Engineer: The target is protein HRI1 from Leotiomycetes, possibly a single domain of it. Its site spans strands and loops, mixing nonpolar and charged side chains.

Target sequence: MPAPAPVPVLSFEQGQPISNVSVSLDAIVLHSWRDNSNFGMMDPDYPYFGMELQICCWKSASSSNHILARYTGAKLKKDALYQLSGRFFVDTSKEGGKSYLHIDEAVRFQGPGTIRSFRKPQFLLVGDVVQVLDRGLVMRWVTRDPYRRGMVYEQTAVVGLEKQLTEKEALRYEGELCCVEGRMDGLDHRNDWIATGVKLC

Starting minibinder, 84 residues: SSEKILYFIFIGLILKVFESQGEVLSKKEQRELTKIAEKRARKRLKKLKKEGKIEKLTDEEKDKHGMEVAEKVMKEFRRRRRRQ

Structure prediction before any mutation:
Amino acid sequence: MPAPAPVPVLSFEQGQPISNVSVSLDAIVLHSWRDNSNFGMMDPDYPYFGMELQICCWKSASSSNHILARYTGAKLKKDALYQLSGRFFVDTSKEGGKSYLHIDEAVRFQGPGTIRSFRKPQFLLVGDVVQVLDRGLVMRWVTRDPYRRGMVYEQTAVVGLEKQLTEKEALRYEGELCCVEGRMDGLDHRNDWIATGVKLC
Amino acid sequence: SSEKILYFIFIGLILKVFESQGEVLSKKEQRELTKIAEKRARKRLKKLKKEGKIEKLTDEEKDKHGMEVAEKVMKEFRRRRRRQ
Repeated sequence: MPAPAPVPVLSFEQGQPISNVSVSLDAIVLHSWRDNSNFGMMDPDYPYFGMELQICCWKSASSSNHILARYTGAKLKKDALYQLSGRFFVDTSKEGGKSYLHIDEAVRFQGPGTIRSFRKPQFLLVGDVVQVLDRGLVMRWVTRDPYRRGMVYEQTAVVGLEKQLTEKEALRYEGELCCVEGRMDGLDHRNDWIATGVKLC
Repeated sequence: SSEKILYFIFIGLILKVFESQGEVLSKKEQRELTKIAEKRARKRLKKLKKEGKIEKLTDEEKDKHGMEVAEKVMKEFRRRRRRQ
């Protein structure tokens, strides 16, 4: 079965709600480069660094333990471990999609390297609960492309709940805009989220 | 944990395959589809666990199993829909 084509970018009007996925994670910087791209949403006088990050805890659960990232701050050191926070999005304009972390804050980790890299990324997502499943949720949200002005991407994920909802709770949440939080277990080879212990906020 | 992860990968794949068909479903039909999907995903995972394969699947094999389950889900769902 071939992967479906990315959904075309819809027209976006100012003031429409946009969901972001806030993420906190630990990663090793594998490769970095200066990115002088002027895709519109960033100030062209402040170029940023692109980078490839390794998220070690995703080894067995994820088809890839690498993601792309960008940061407008100082160049992060190759092979160093950082605590990062930012906004996560998937650019679905190309076949296969590409996952990006738009880094808002980076702190270099100063302790022993091998012990601290085992925590899973922590996330907070505001999105529509399209459907409540027996042990999970079908979530849908819209992410604004931080680099291409006016472009948005519709995202979906099937996530596993930490605690099964009662029928009453399911009726309450199904079809509603909800906040969910959890840990990311990884990305599959289609760049879809894997999270299995999610809870409603 | 690997079994739980595979379950949600299978459910996600099944639902994406169905969306690609373009059919419009009532709320009742949507719930029936997902109920069938969950049942058959669990059945396939039970079989894989019994065979000792849960932690050994390649990405290609995960897709193959997921697509096979999706085909059975679609066939069963369409059969039930026609009996209404």

Analyst: All the structures and binding outcomes here are computed, not measured. Each step is compared with the baseline, the best design up to that point.

Engineer: Take F to H at position 8, in the binder's first helix. F8 lies against the target's R135, G136, V158, V159 and G160. What happens?

Analyst: The variant is predicted to bind much more weakly, and it has no reliable placement on the target. Histidine is probably too polar for this patch of valines and glycines.

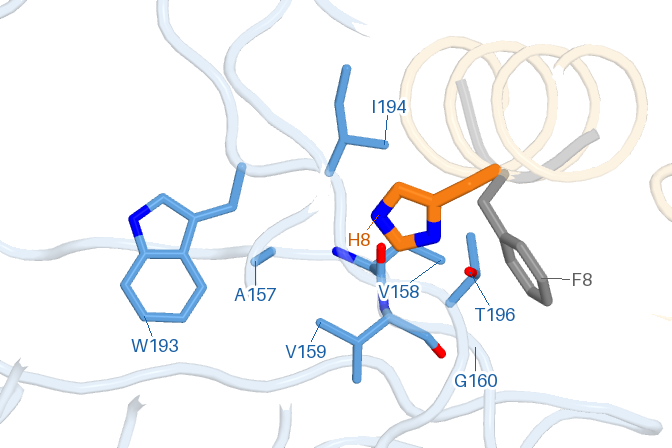
F to H at position 8, with the old side chain gray, the new one orange, and target residues including V158, V159 and G160 blue. Only one of the repeated predictions is pictured each time, with dashes for its possible hydrogen bonds; some don't hold up in repeat predictions, and the text doesn't count them.

Engineer: What about K to Q at position 4 with F to A at position 8? Beside the F8 patch, K4 touches the target's T196 and hydrogen-bonds to its backbone.

Analyst: That pair ranks worse. Its pose is uncertain. Alanine may leave the patch underfilled, but the two effects cannot be separated.

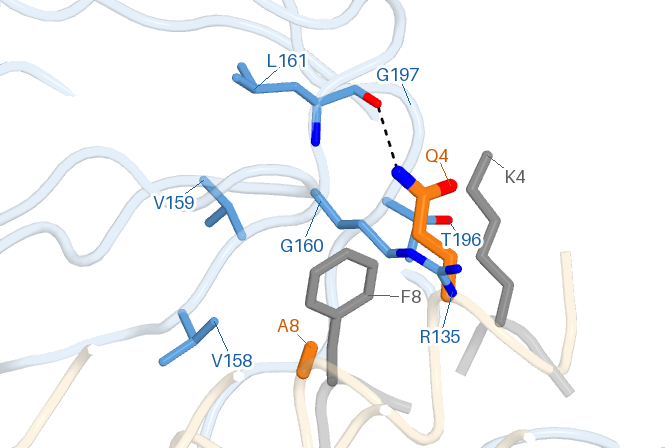
K to Q at position 4 and F to A at position 8, near target V158, G160 and T196.

Engineer: And Q to S at position 21? This first-helix glutamine has no lasting contact with the target.

Analyst: Predicted binding is essentially unchanged, so the baseline stays. Serine does not engage the target either, which likely explains the indifference.

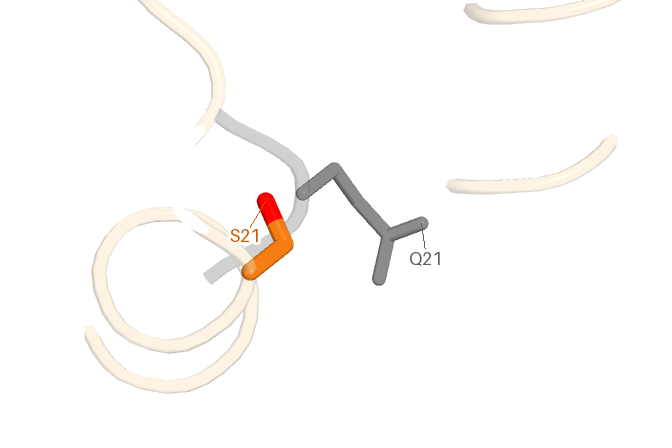
Q to S at position 21, with no target residue nearby.

Engineer: In the second helix, consider T to A at position 34. T34 hydrogen-bonds to the target's Q131 and rests against both Q131 and L133.

Analyst: This is expected to be a stronger binder, and it becomes the baseline. A34 keeps only the packing against Q131. Perhaps a smaller side chain that favors helices is worth more here than the hydrogen bond.

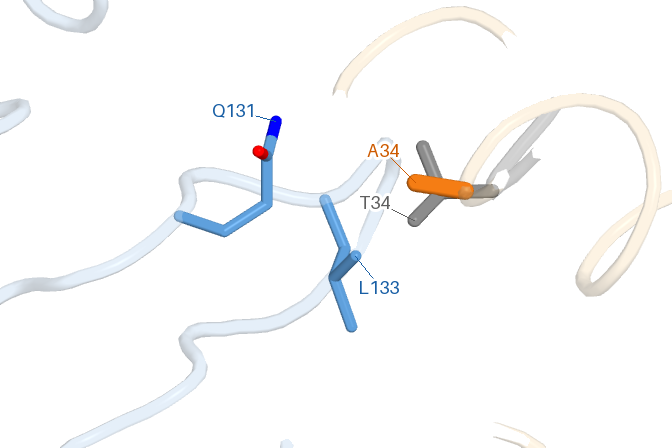
T to A at position 34, beside target Q131 and L133.

Engineer: How does F to D at position 8 fare, where the ring covers the target's V158 through G160?

Analyst: It is predicted to impair binding severely. No dependable pose emerges, plausibly because burying a carboxylate against nonpolar groups strips away its water without compensation.

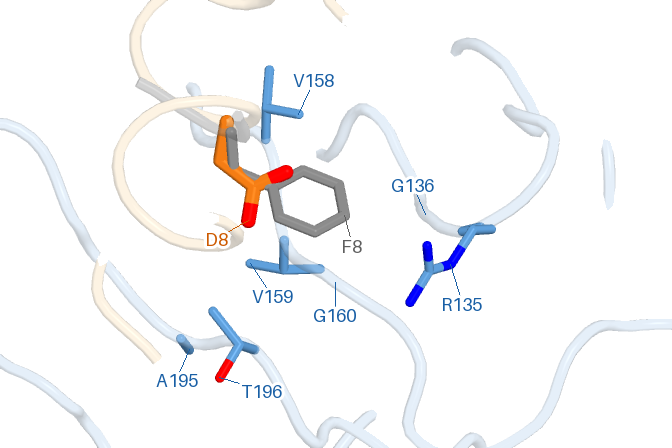
F to D at position 8, with target V158, V159 and G160.

Engineer: In the third helix, D59 leans on the target's H189. What does D to Q at position 59 do?

Analyst: The design ranks far worse. Q59 touches the target's H189 and S63, while the binder's I5 loses contact with target I194. The negative charge may matter near the target's H189 and R190.

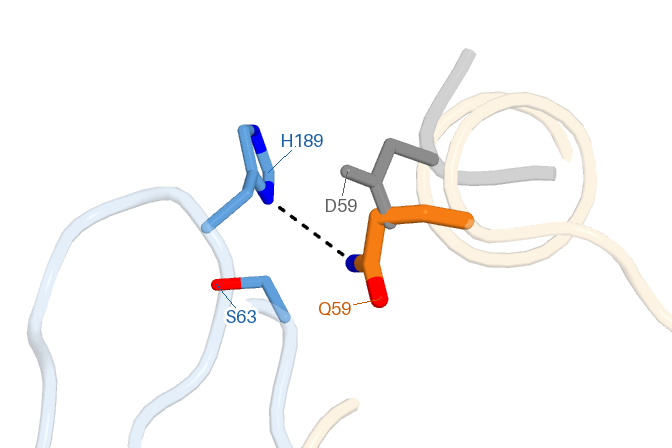
D to Q at position 59, near target S63 and H189.

Engineer: Suppose F to H at position 8 comes with L to A at position 13. F8 covers the valine patch, and L13 meets the target's R190.

Analyst: The expected result is a much weaker binder, with no trustworthy pose. Histidine alone is already damaging, so this says little about position 13.

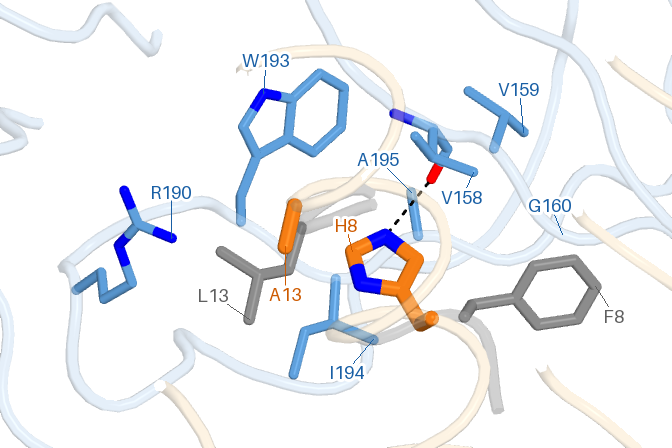
F to H at position 8 and L to A at position 13, with target V158, V159 and R190.

Engineer: Another step pairs F to L at position 8 with M to Q at position 74. F8 sits on that same patch, while M74, in the third helix, has no regular target partner.

Analyst: Together they are predicted to improve binding, and both carry forward. L8 contacts the target's V159, G160 and T196. The binder's K4 now also touches target G160 and hydrogen-bonds to the backbone of L161, and binder Y7 reaches target R135. Leucine may let the helix settle better while staying nonpolar, though neither replacement is tested alone.

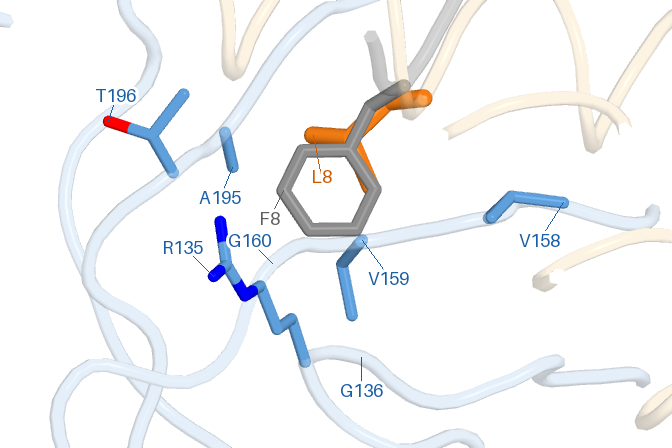
F to L at position 8, among target V159, G160 and T196.

Engineer: From there, what about L to Q at position 8, where leucine touches the target's V159, G160 and T196?

Analyst: That version is predicted to bind far more weakly. Q8 meets target V158 and hydrogen-bonds to the backbone of A195, but binder K4 lets go of target T196, and binder E19 loses its salt bridge to target R140. A hydrogen bond apparently cannot make up for nonpolar packing here.

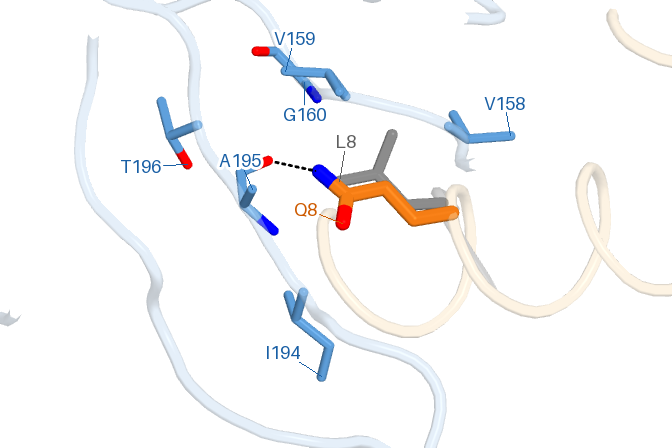
L to Q at position 8, near target V158, A195 and T196.

Engineer: Next is I to P at position 11 with R to H at position 42. In the first helix I11 touches target V158, and in the second R42 forms a salt bridge with target D134.

Analyst: The combination ranks much worse and cannot be placed with confidence. Proline likely disrupts the helix, and mostly neutral histidine is a poor partner for aspartate. Either or both could be responsible.

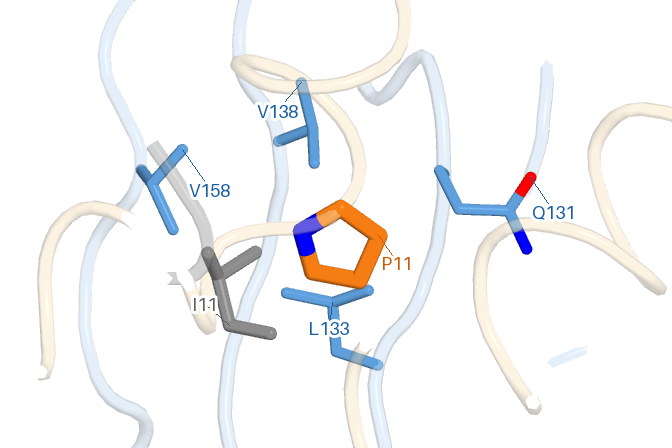
I to P at position 11, with target L133, V138 and V158.

Engineer: What follows from D to L at position 59, replacing the aspartate against the target's H189?

Analyst: It is predicted to impair binding greatly. L59 touches the target's S62 and H189, and the bridge from binder E19 to target R140 disappears. Nonpolar contact seems no substitute for the carboxylate.

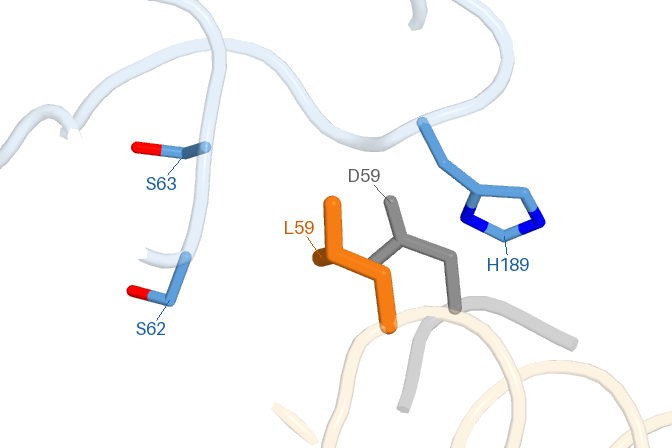
D to L at position 59, beside target S62, S63 and H189.

Engineer: And K to R at position 27? That second-helix lysine makes no consistent contact with the target.

Analyst: This design is predicted to bind much more tightly and takes over as the baseline. R27 forms a salt bridge with target D128, probably helped by arginine's reach and broad charged tip. Elsewhere, binder K4 touches target R135, binder Y7 hydrogen-bonds to that residue's backbone, and binder I11 gains contact with target L133.

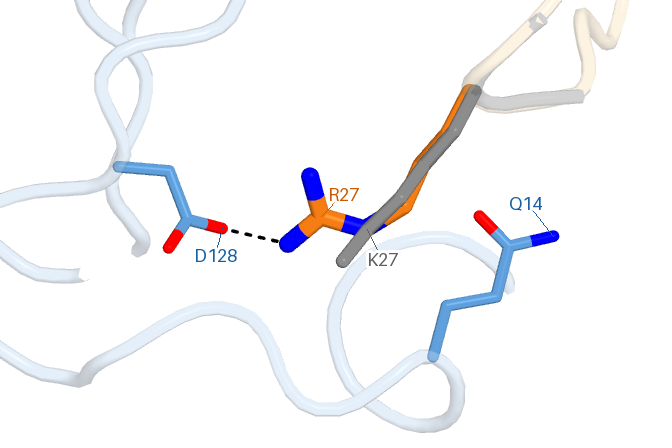
K to R at position 27, with target Q14 and D128.

Engineer: Consider D to S at position 59. The aspartate still rests on the target's H189.

Analyst: Serine is expected to make a far weaker binder. It still touches H189, but binder K4 loses target R135, and the hydrogen bonds from binder Y7 and E19 to target R135 and T156 vanish. Glutamine, leucine and serine differ in size and polarity but all lack the charge, suggesting that charge is what counts.

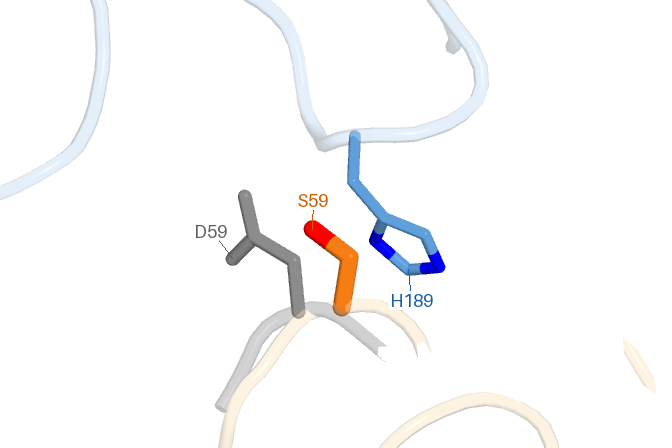
D to S at position 59, next to target H189.

Engineer: How about L to M at position 8? In this baseline, L8 contacts the target's V158, V159, G160 and T196.

Analyst: Methionine ranks far worse. It keeps the others but misses T196, and binder K4 and Y7 lose target R135, although binder R27 gains a hydrogen bond to the backbone of target V130. Being nonpolar seems insufficient, and leucine's branched shape may fit better.

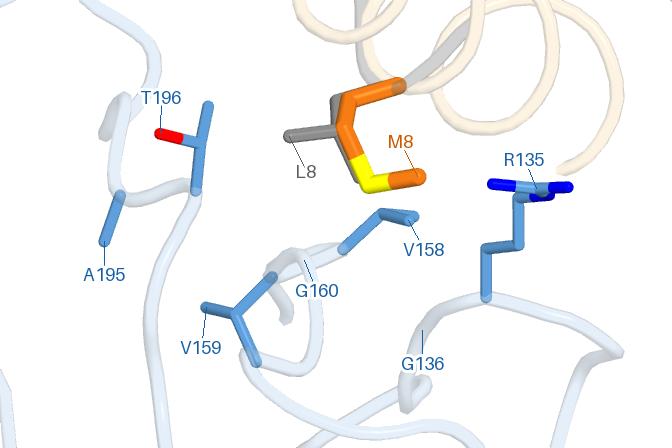
L to M at position 8, among target V158, V159, G160 and T196.

Engineer: What of I to L at position 11, where isoleucine lies against the target's L133 and V158?

Analyst: The variant is predicted to bind much more weakly. L11 retains only V158. Binder K4 and Y7 give up interactions with target R135, and binder R31 leaves target V130. The two side chains are the same size, so the location of the branch probably matters.

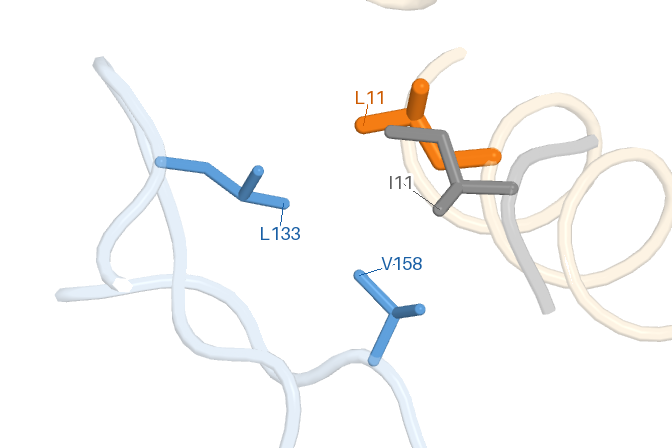
I to L at position 11, beside target L133 and V158.

Engineer: Then there is G to V at position 22, in the loop after the first helix. The glycine has no persistent target contact.

Analyst: This replacement is predicted to impair binding sharply. Valine does not engage the target either, so direct contacts don't explain it. Binder K4, Y7 and I11 lose interactions, and binder R42 approaches the like-charged target R135. Glycine may permit a turn that positions the helices.

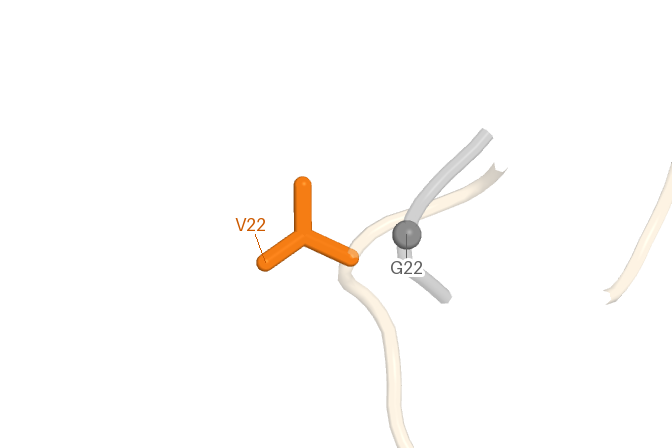
G to V at position 22, with no target residue close enough to show.

Engineer: What happens with D to H at position 63? This third-helix aspartate touches and hydrogen-bonds to the target's H189, and forms a salt bridge with its R190.

Analyst: A much weaker binder is expected. H63 still touches H189 but makes neither polar link, and binder K16 and R42 end up near the target's positive R190 and R135. First-helix contacts with target R135 and L133 also slip. The carboxylate likely anchors this edge of the interface.

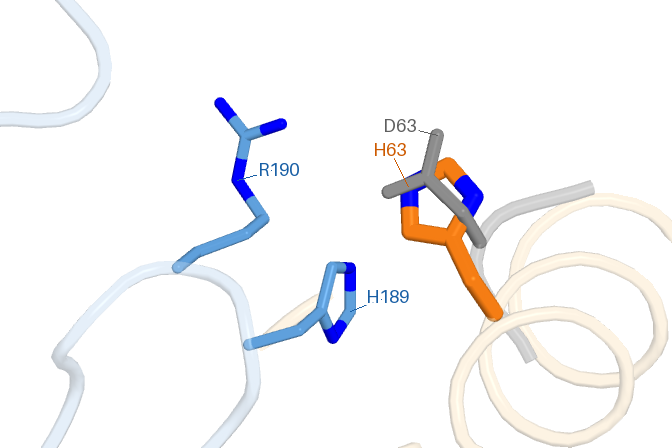
D to H at position 63, with target H189 and R190.

Engineer: Which design comes out best overall?

Analyst: The one carrying T to A at position 34, F to L at position 8, M to Q at position 74 and K to R at position 27. It is predicted to bind far more tightly than the start, with a confidently modelled interface.

Final sequence: SSEKILYLIFIGLILKVFESQGEVLSRKEQRELAKIAEKRARKRLKKLKKEGKIEKLTDEEKDKHGMEVAEKVQKEFRRRRRRQ

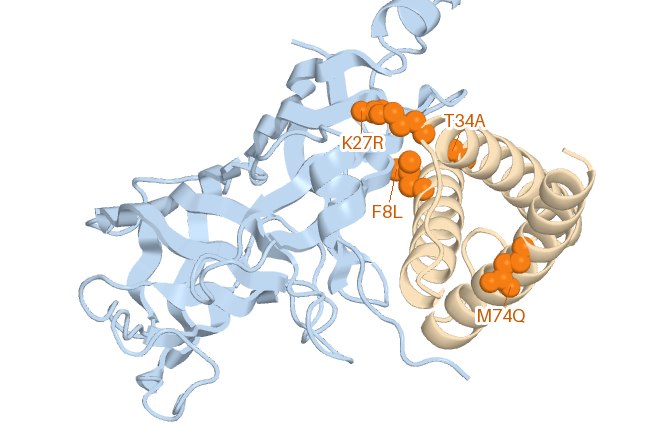
The whole final complex, with the target pale blue, the binder pale orange, and side chains that differ from the start as orange spheres.

Engineer: So what does this target want from a binder?

Analyst: The predictions favor a closely fitted nonpolar center: leucine at binder position 8 against target V158 through G160 and T196, and isoleucine at 11 against target L133 and V158. Alongside, binder K4 and Y7 hydrogen-bond to the target's backbone, though neither is tested alone.

Around that center, they favor arginine at 27 for target D128, aspartates at 59 and 63 by target H189 and R190, a small alanine at 34 against target Q131, and glycine in the loop at 22. They argue against polar or charged residues at 8 and against removing either aspartate. Even conservative replacements, such as methionine at 8 or leucine at 11, carry a large predicted cost.